Edits to a minibinder against a DUF2141 domain-containing protein

The binder covered a surface made up mostly of loops on its target, a DUF2141 domain-containing protein from Sphingomonadaceae. Hydrophobic and charged side chains lay close together there, and the strands made a small contribution.

Target sequence: MKAGGAALLAGMMALTGAAPTDLPQPLSIDLLGLRSERGQVLICVTRRPDHFPDCRDDPEKRHFSVPAKGGDVALGLVDPGNYAIAIIHDENGNGRLDTFVGIPREGVGFSRNPALRFGAPSFRSASFPIAASAVEQDVRLKYFL

Starting minibinder, 67 residues in four helices: SEEELVEKTTKRLKEAMEEEDAKGNLPSSEFMRKNPEKVIKYFREKHGFTKEELEAVFRFFGSYAKN

Computed backbone of the complex, before any changes:
Amino acid sequence: MKAGGAALLAGMMALTGAAPTDLPQPLSIDLLGLRSERGQVLICVTRRPDHFPDCRDDPEKRHFSVPAKGGDVALGLVDPGNYAIAIIHDENGNGRLDTFVGIPREGVGFSRNPALRFGAPSFRSASFPIAASAVEQDVRLKYFL
Amino acid sequence: SEEELVEKTTKRLKEAMEEEDAKGNLPSSEFMRKNPEKVIKYFREKHGFTKEELEAVFRFFGSYAKN
Repeated sequence: MKAGGAALLAGMMALTGAAPTDLPQPLSIDLLGLRSERGQVLICVTRRPDHFPDCRDDPEKRHFSVPAKGGDVALGLVDPGNYAIAIIHDENGNGRLDTFVGIPREGVGFSRNPALRFGAPSFRSASFPIAASAVEQDVRLKYFL
Repeated sequence: SEEELVEKTTKRLKEAMEEEDAKGNLPSSEFMRKNPEKVIKYFREKHGFTKEELEAVFRFFGSYAKN
């Protein structure tokens, strides 16, 4: 008798049809392509375009410093909205992006991994929605020097 | 194209930066942040970059630098 199998499939379909919510959702990133484990990784999360890519003055204060290890980083619960993430591999640990003739000397990364052909990406090109479920963003570090 | 110019110039700047660092001539990151025009002048004069090349690099990467 295979009636149980059909009911199970129907139950799974009902669970996948849950309505969206306004509740805060877990946000995480997967750090890819670090060239070393030196220093720290600085992470800015913002839903305000005028605080991207530097969110230090964002009233919501969603900036983080974590060890320079690849893999998953939990960033806590965030309210629904459109967010962008900017990441610096701060290899010397001085808490900022060092540059040489304007060129980043350290790794940079951005949500949605936009092409970096004209400097830092716009908020729009890096933005992604958070709505009814947890979100993970794969972020690949880019090194120009 | 401008992209090609920036890409080639960035590669040459990396090589020049590494050469000066090996000689002990590369200033601190703080000095370069506070005095970008002096660093640009040095590399233009010492390593033969044109004004156009370095301006293109600055325009391309300018949104990474904080004024």

All structures and effects reported here came from a structural model and are plausible but untested predictions. Each design was made from the running best and compared with it. Residues belong to the binder unless assigned to the target.

(1) M17Y replaced a helix 1 methionine that lay against target F100. Relative to the running best, the edit did not appreciably alter the predicted association. The tyrosine kept that contact and hydrogen-bonded to target R105, while M32 lost touch with target F100, so gains and losses may have cancelled. The edit was not kept.

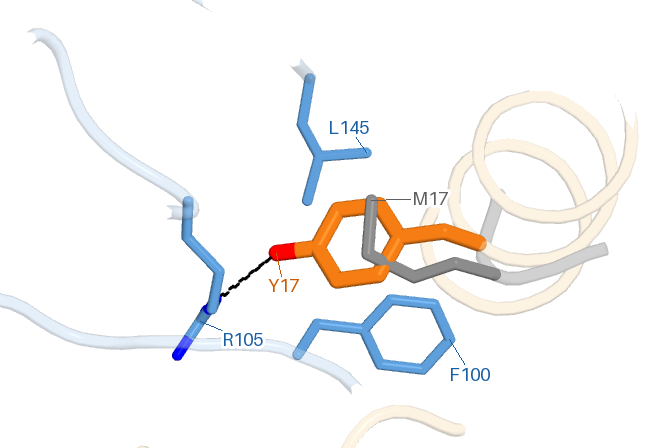
M17Y beside target F100, R105 and L145, with the old side chain gray, the new one orange and target residues blue. Each close-up shows one of several predicted models, with close polar atoms joined by dashes; the text goes by what most predictions agree on, which may be fewer bonds.

(2) Y64L changed a helix 4 tyrosine that sat in a pocket lined by target L97, P104, V108, F110 and F144 and hydrogen-bonded to the backbone of target G119. The predicted effect on binding was negative. The binder could not be placed reliably, and Y64 stayed. Leucine probably filled this hydrophobic pocket less well than a broad ring.

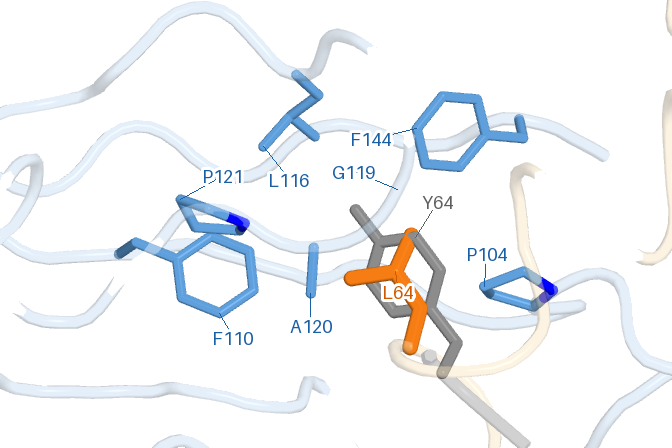
Y64L among target P104, F110, G119, A120 and F144.

(3) L26E put a charge on a loop position that only grazed target F100 and R105. The variant was predicted to bind less strongly than the running best and was dropped. No dependable pose emerged, and the leucine's marginal contacts did not explain the loss.

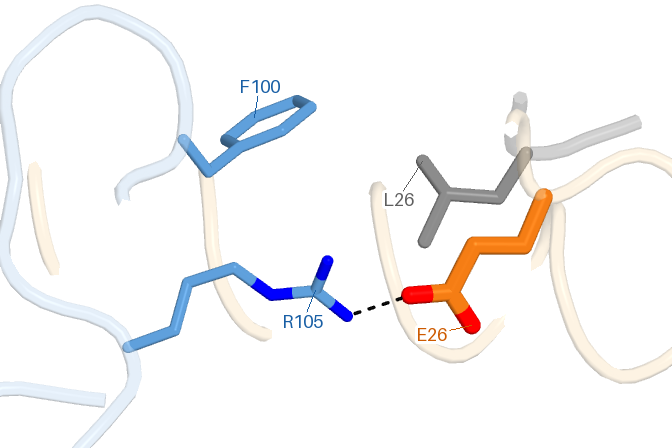
L26E near target F100 and R105.

(4) K14E reversed the charge of a helix 1 lysine that rested on target L145. Computed affinity turned out lower, and the lysine was retained. The binding mode became uncertain. Either the negative charge or the shorter hydrocarbon stem may have been a poor match for the target leucine.

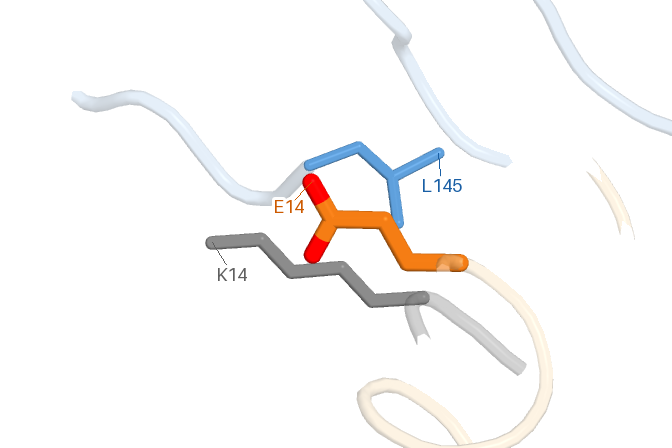
K14E next to target L145.

(5) R33K/S63D/A65S altered a helix 2 arginine lying against the like-charged target R96, a helix 4 serine hydrogen-bonded to the backbone of target A120, and a loop alanine with no lasting contact. The sequence was modelled as binding with about unchanged tightness and was not kept. K33 had no steady partner, D63 and S65 only brushed the target, and S29 let go of target D98. Relief of repulsion may have offset the lost hydrogen bonds, but the edits could not be assessed separately.

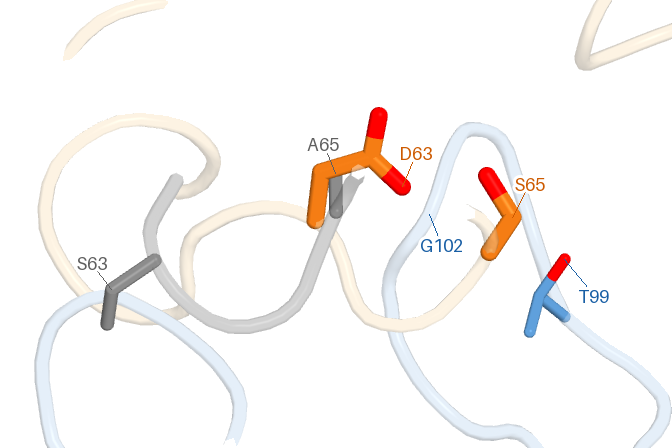
S63D and A65S near target T99 and G102, with the old binder laid onto the new pose.

(6) K14A cut the lysine resting on target L145 back to a methyl group. Relative to the running best, it weakened the predicted association and was discarded. No trustworthy pose was found. Since neutral alanine and acidic glutamate both fared worse, the likely cause was the loss of lysine's reach or positive charge.

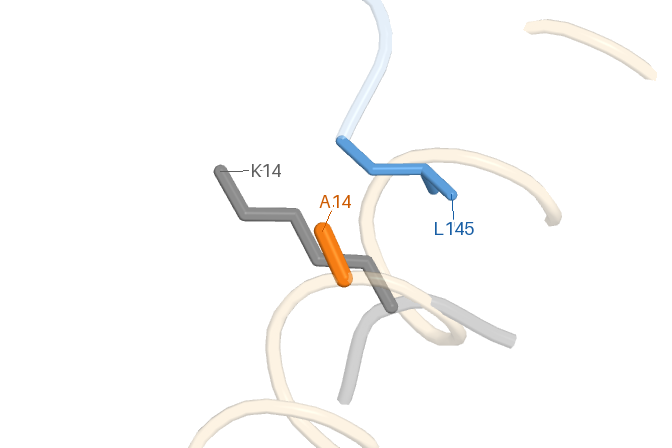
K14A next to target L145.

(7) F60R replaced a helix 4 phenylalanine that contacted target R117 and F118 and shared a backbone hydrogen bond with target G119. The effect on computed binding was negative, and the edit was not kept. The new contacts could not be established, but repulsion from target R117 was a plausible cause.

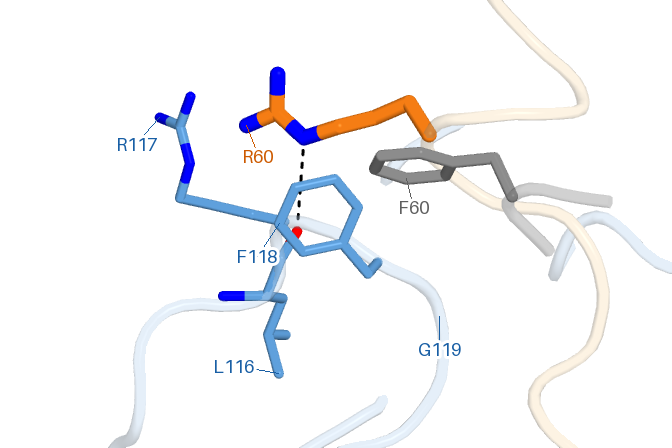
F60R beside target L116, R117, F118 and G119.

(8) M32K/F43Y/S63D changed two residues, in helices 2 and 3, that pressed on target F100, along with the serine bonded to target A120. In the model, the variant seemed to bind less strongly than the running best, and it was set aside. Its position on the target was unresolved. Added polarity around target F100 may have been unfavorable, although no single edit could be blamed.

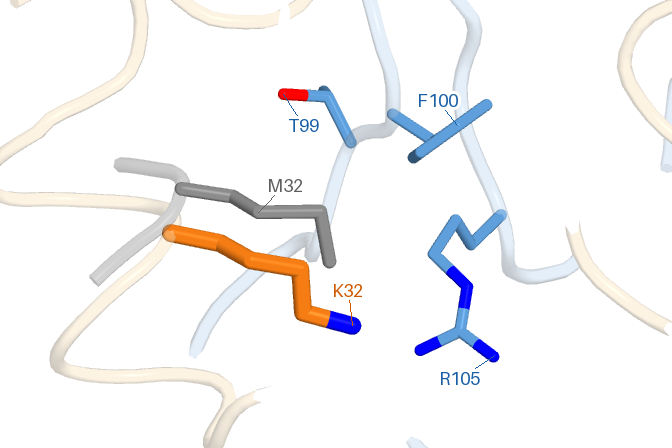
M32K near target T99, F100 and R105.

(9) Y64F removed the hydroxyl from the pocket tyrosine, which hydrogen-bonded to target G119. Predicted affinity was essentially unchanged, so the tyrosine stayed. Phenylalanine lost that bond and the contact with target L97, but kept the rest of the pocket and reached target L116. Together with Y64L, this suggested that the ring mattered more than the hydroxyl.

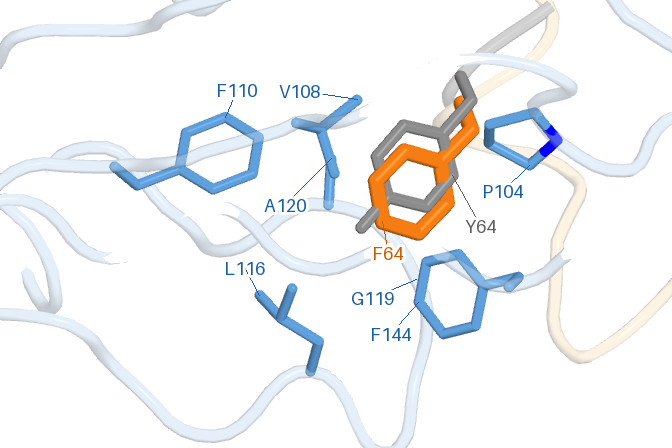
Y64F among target P104, V108, F110, L116 and F144.

(10) S29Y/I40L/K66D changed a helix 2 serine hydrogen-bonded to target D98 and R105, a helix 3 isoleucine that skimmed target V101, and a loop lysine salt-bridged to target D54. The sequence was predicted to bind more loosely and was dropped. It adopted no reliable pose. Crowding by Y29 or repulsion between D66 and target D54 could have contributed.

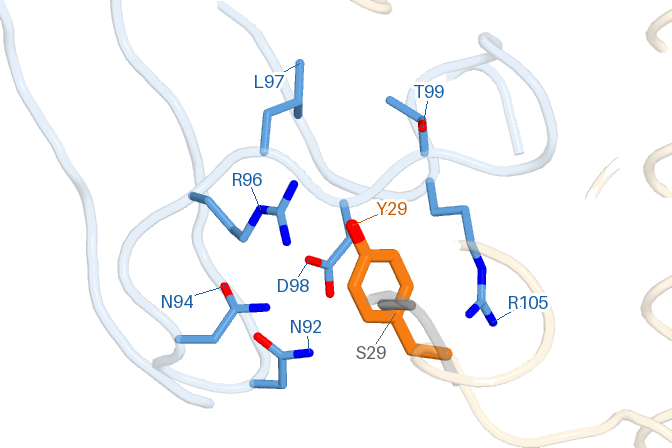
S29Y near target N92, R96, D98 and R105.

(11) F43W/Y64K/K66H replaced the phenylalanine on target F100, the pocket tyrosine and the lysine paired with target D54. Relative to the running best, still the starting design, the edits weakened the modelled association and were rejected. The complex was poorly defined. A charge in the hydrophobic pocket was a likely liability, though the other edits may also have played a part.

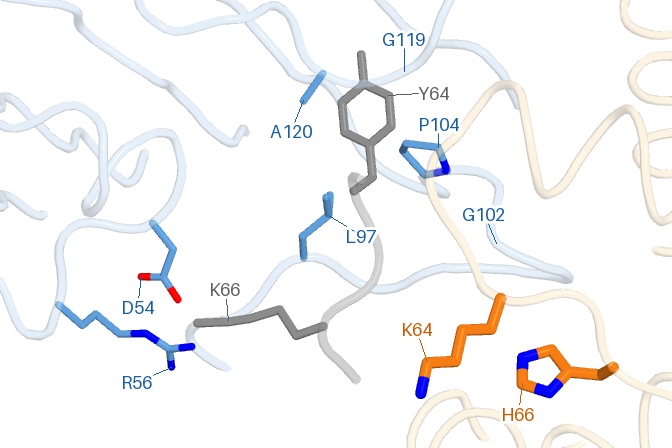
Y64K and K66H near target D54, R56, L97 and P104, with the variant laid onto the earlier design's pose.

(12) F60E put an acid in place of the phenylalanine lying against target R117 and F118. The predicted effect on binding was strongly positive, and this design became the running best. E60 kept the contact with target F118 and the backbone bond to target G119. In helix 1, V6 and E7 settled onto target F118 and E3 onto target R117, while Y64 lost its hydrogen bond and its contact with target F110. The contrast with F60R suggested that negative charge suited the surroundings of target R117, although E60 formed no salt bridge. Removing the ring may also have let helix 1 approach.

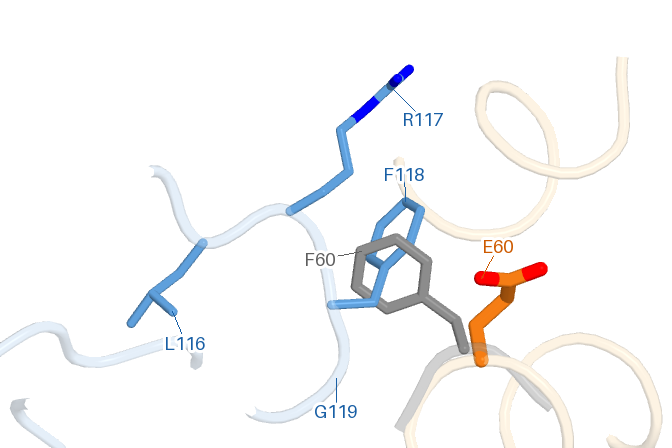
F60E beside target L116, R117, F118 and G119.

(13) S29D added a charge at the serine that hydrogen-bonded to target D98 and R105. The variant was expected to bind about as strongly as the running best and was not carried forward. The aspartate formed a salt bridge with target R105 and a hydrogen bond with target N92, but sat close to target D98, whose like charge probably offset the benefit.

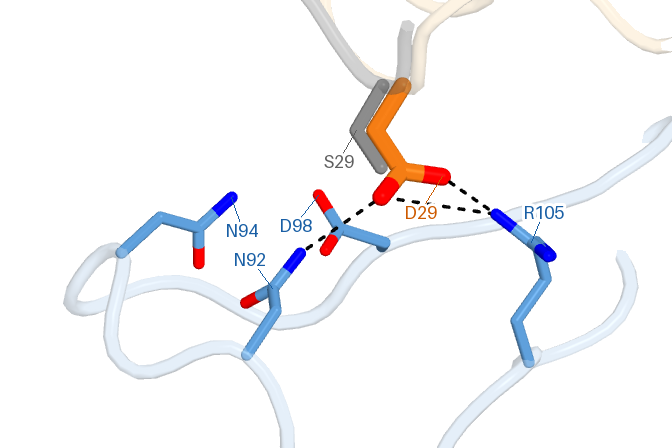
S29D among target N92, N94, D98 and R105.

(14) V6I enlarged the helix 1 valine that now touched target F118. Computed affinity turned out lower, and valine was retained. Isoleucine still met target F118, and Y64 regained its lost contacts, while V57 parted from target V101. These shifts did not clearly explain the result, although room for the extra carbon may have been limited.

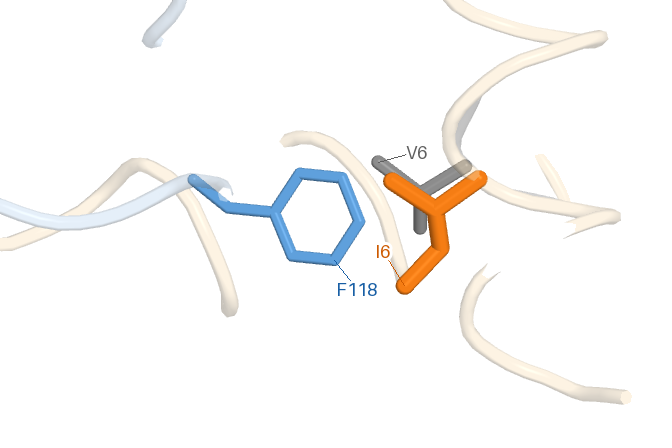
V6I against target F118.

(15) T10V/S29N/Y64W changed a helix 1 threonine on target I103, the serine bonded to target D98 and R105, and the pocket tyrosine. The sequence was predicted to bind more tightly and became the running best. V10 and N29 kept their predecessors' partners, while W64 recovered the contact with target F110 and hydrogen-bonded to the backbone of target F118. A fuller pocket and a less polar neighbor for target I103 were both plausible gains, but no edit was tested alone.

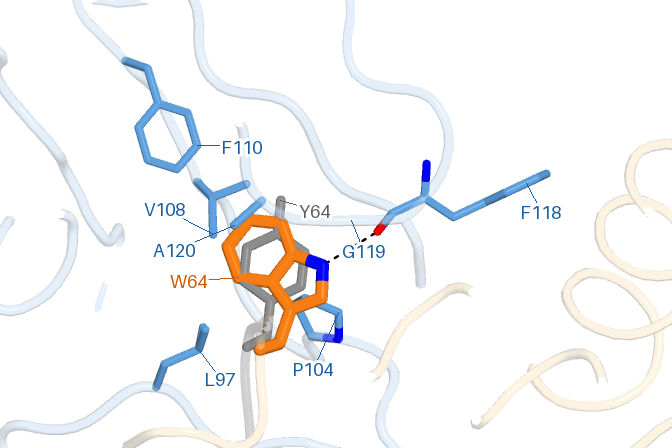
Y64W among target L97, P104, V108, F110 and F118.

(16) F58L replaced a helix 4 phenylalanine that leaned on target V101. Relative to the running best, it strengthened the predicted association and was kept. Leucine held the same contact, F61 returned to target G102, and E60 lost its backbone bond to target G119. The smaller side chain may have let helix 4 sit more comfortably against the loop.

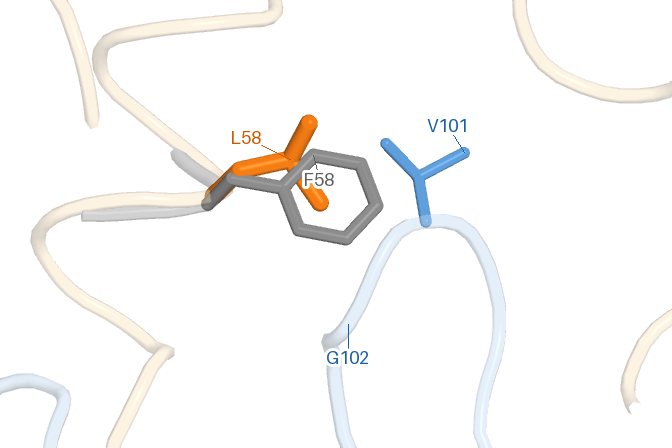
F58L beside target V101 and G102.

The best design overall carried T10V/S29N/F58L/E60 substitution for F60/Y64W and was predicted to bind far better than the start.

Final sequence: SEEELVEKTVKRLKEAMEEEDAKGNLPSNEFMRKNPEKVIKYFREKHGFTKEELEAVLREFGSWAKN

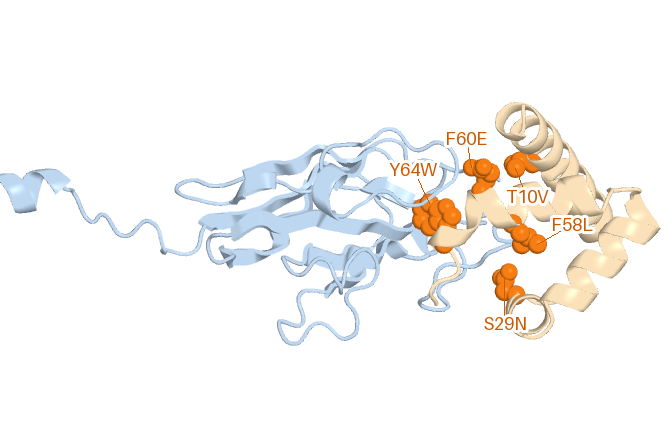
The final complex, with the target pale blue, the binder pale orange and side chains that differ from the start as orange spheres.

The predictions favored an aromatic ring at binder position 64, with tryptophan in the best design, filling the pocket around target P104, V108, F110 and F144. They also favored hydrophobic cover for the target loop from F100 to P104, supplied by V10, L13, M17, M32, V39, F43, V57, L58 and F61. Near target R117 and F118, glutamate at position 60 gave the largest predicted gain, alongside the E3 salt bridge and a compact valine at position 6. Position 29 accepted small polar side chains facing target D98 and R105, and position 14 did best as lysine. The predictions argued against leucine at 64, arginine at 60, isoleucine at 6 and glutamate at 26. With less certainty, because they came in combinations, they also disfavored lysine at 32 or 64, tyrosine at 29 and aspartate at 66.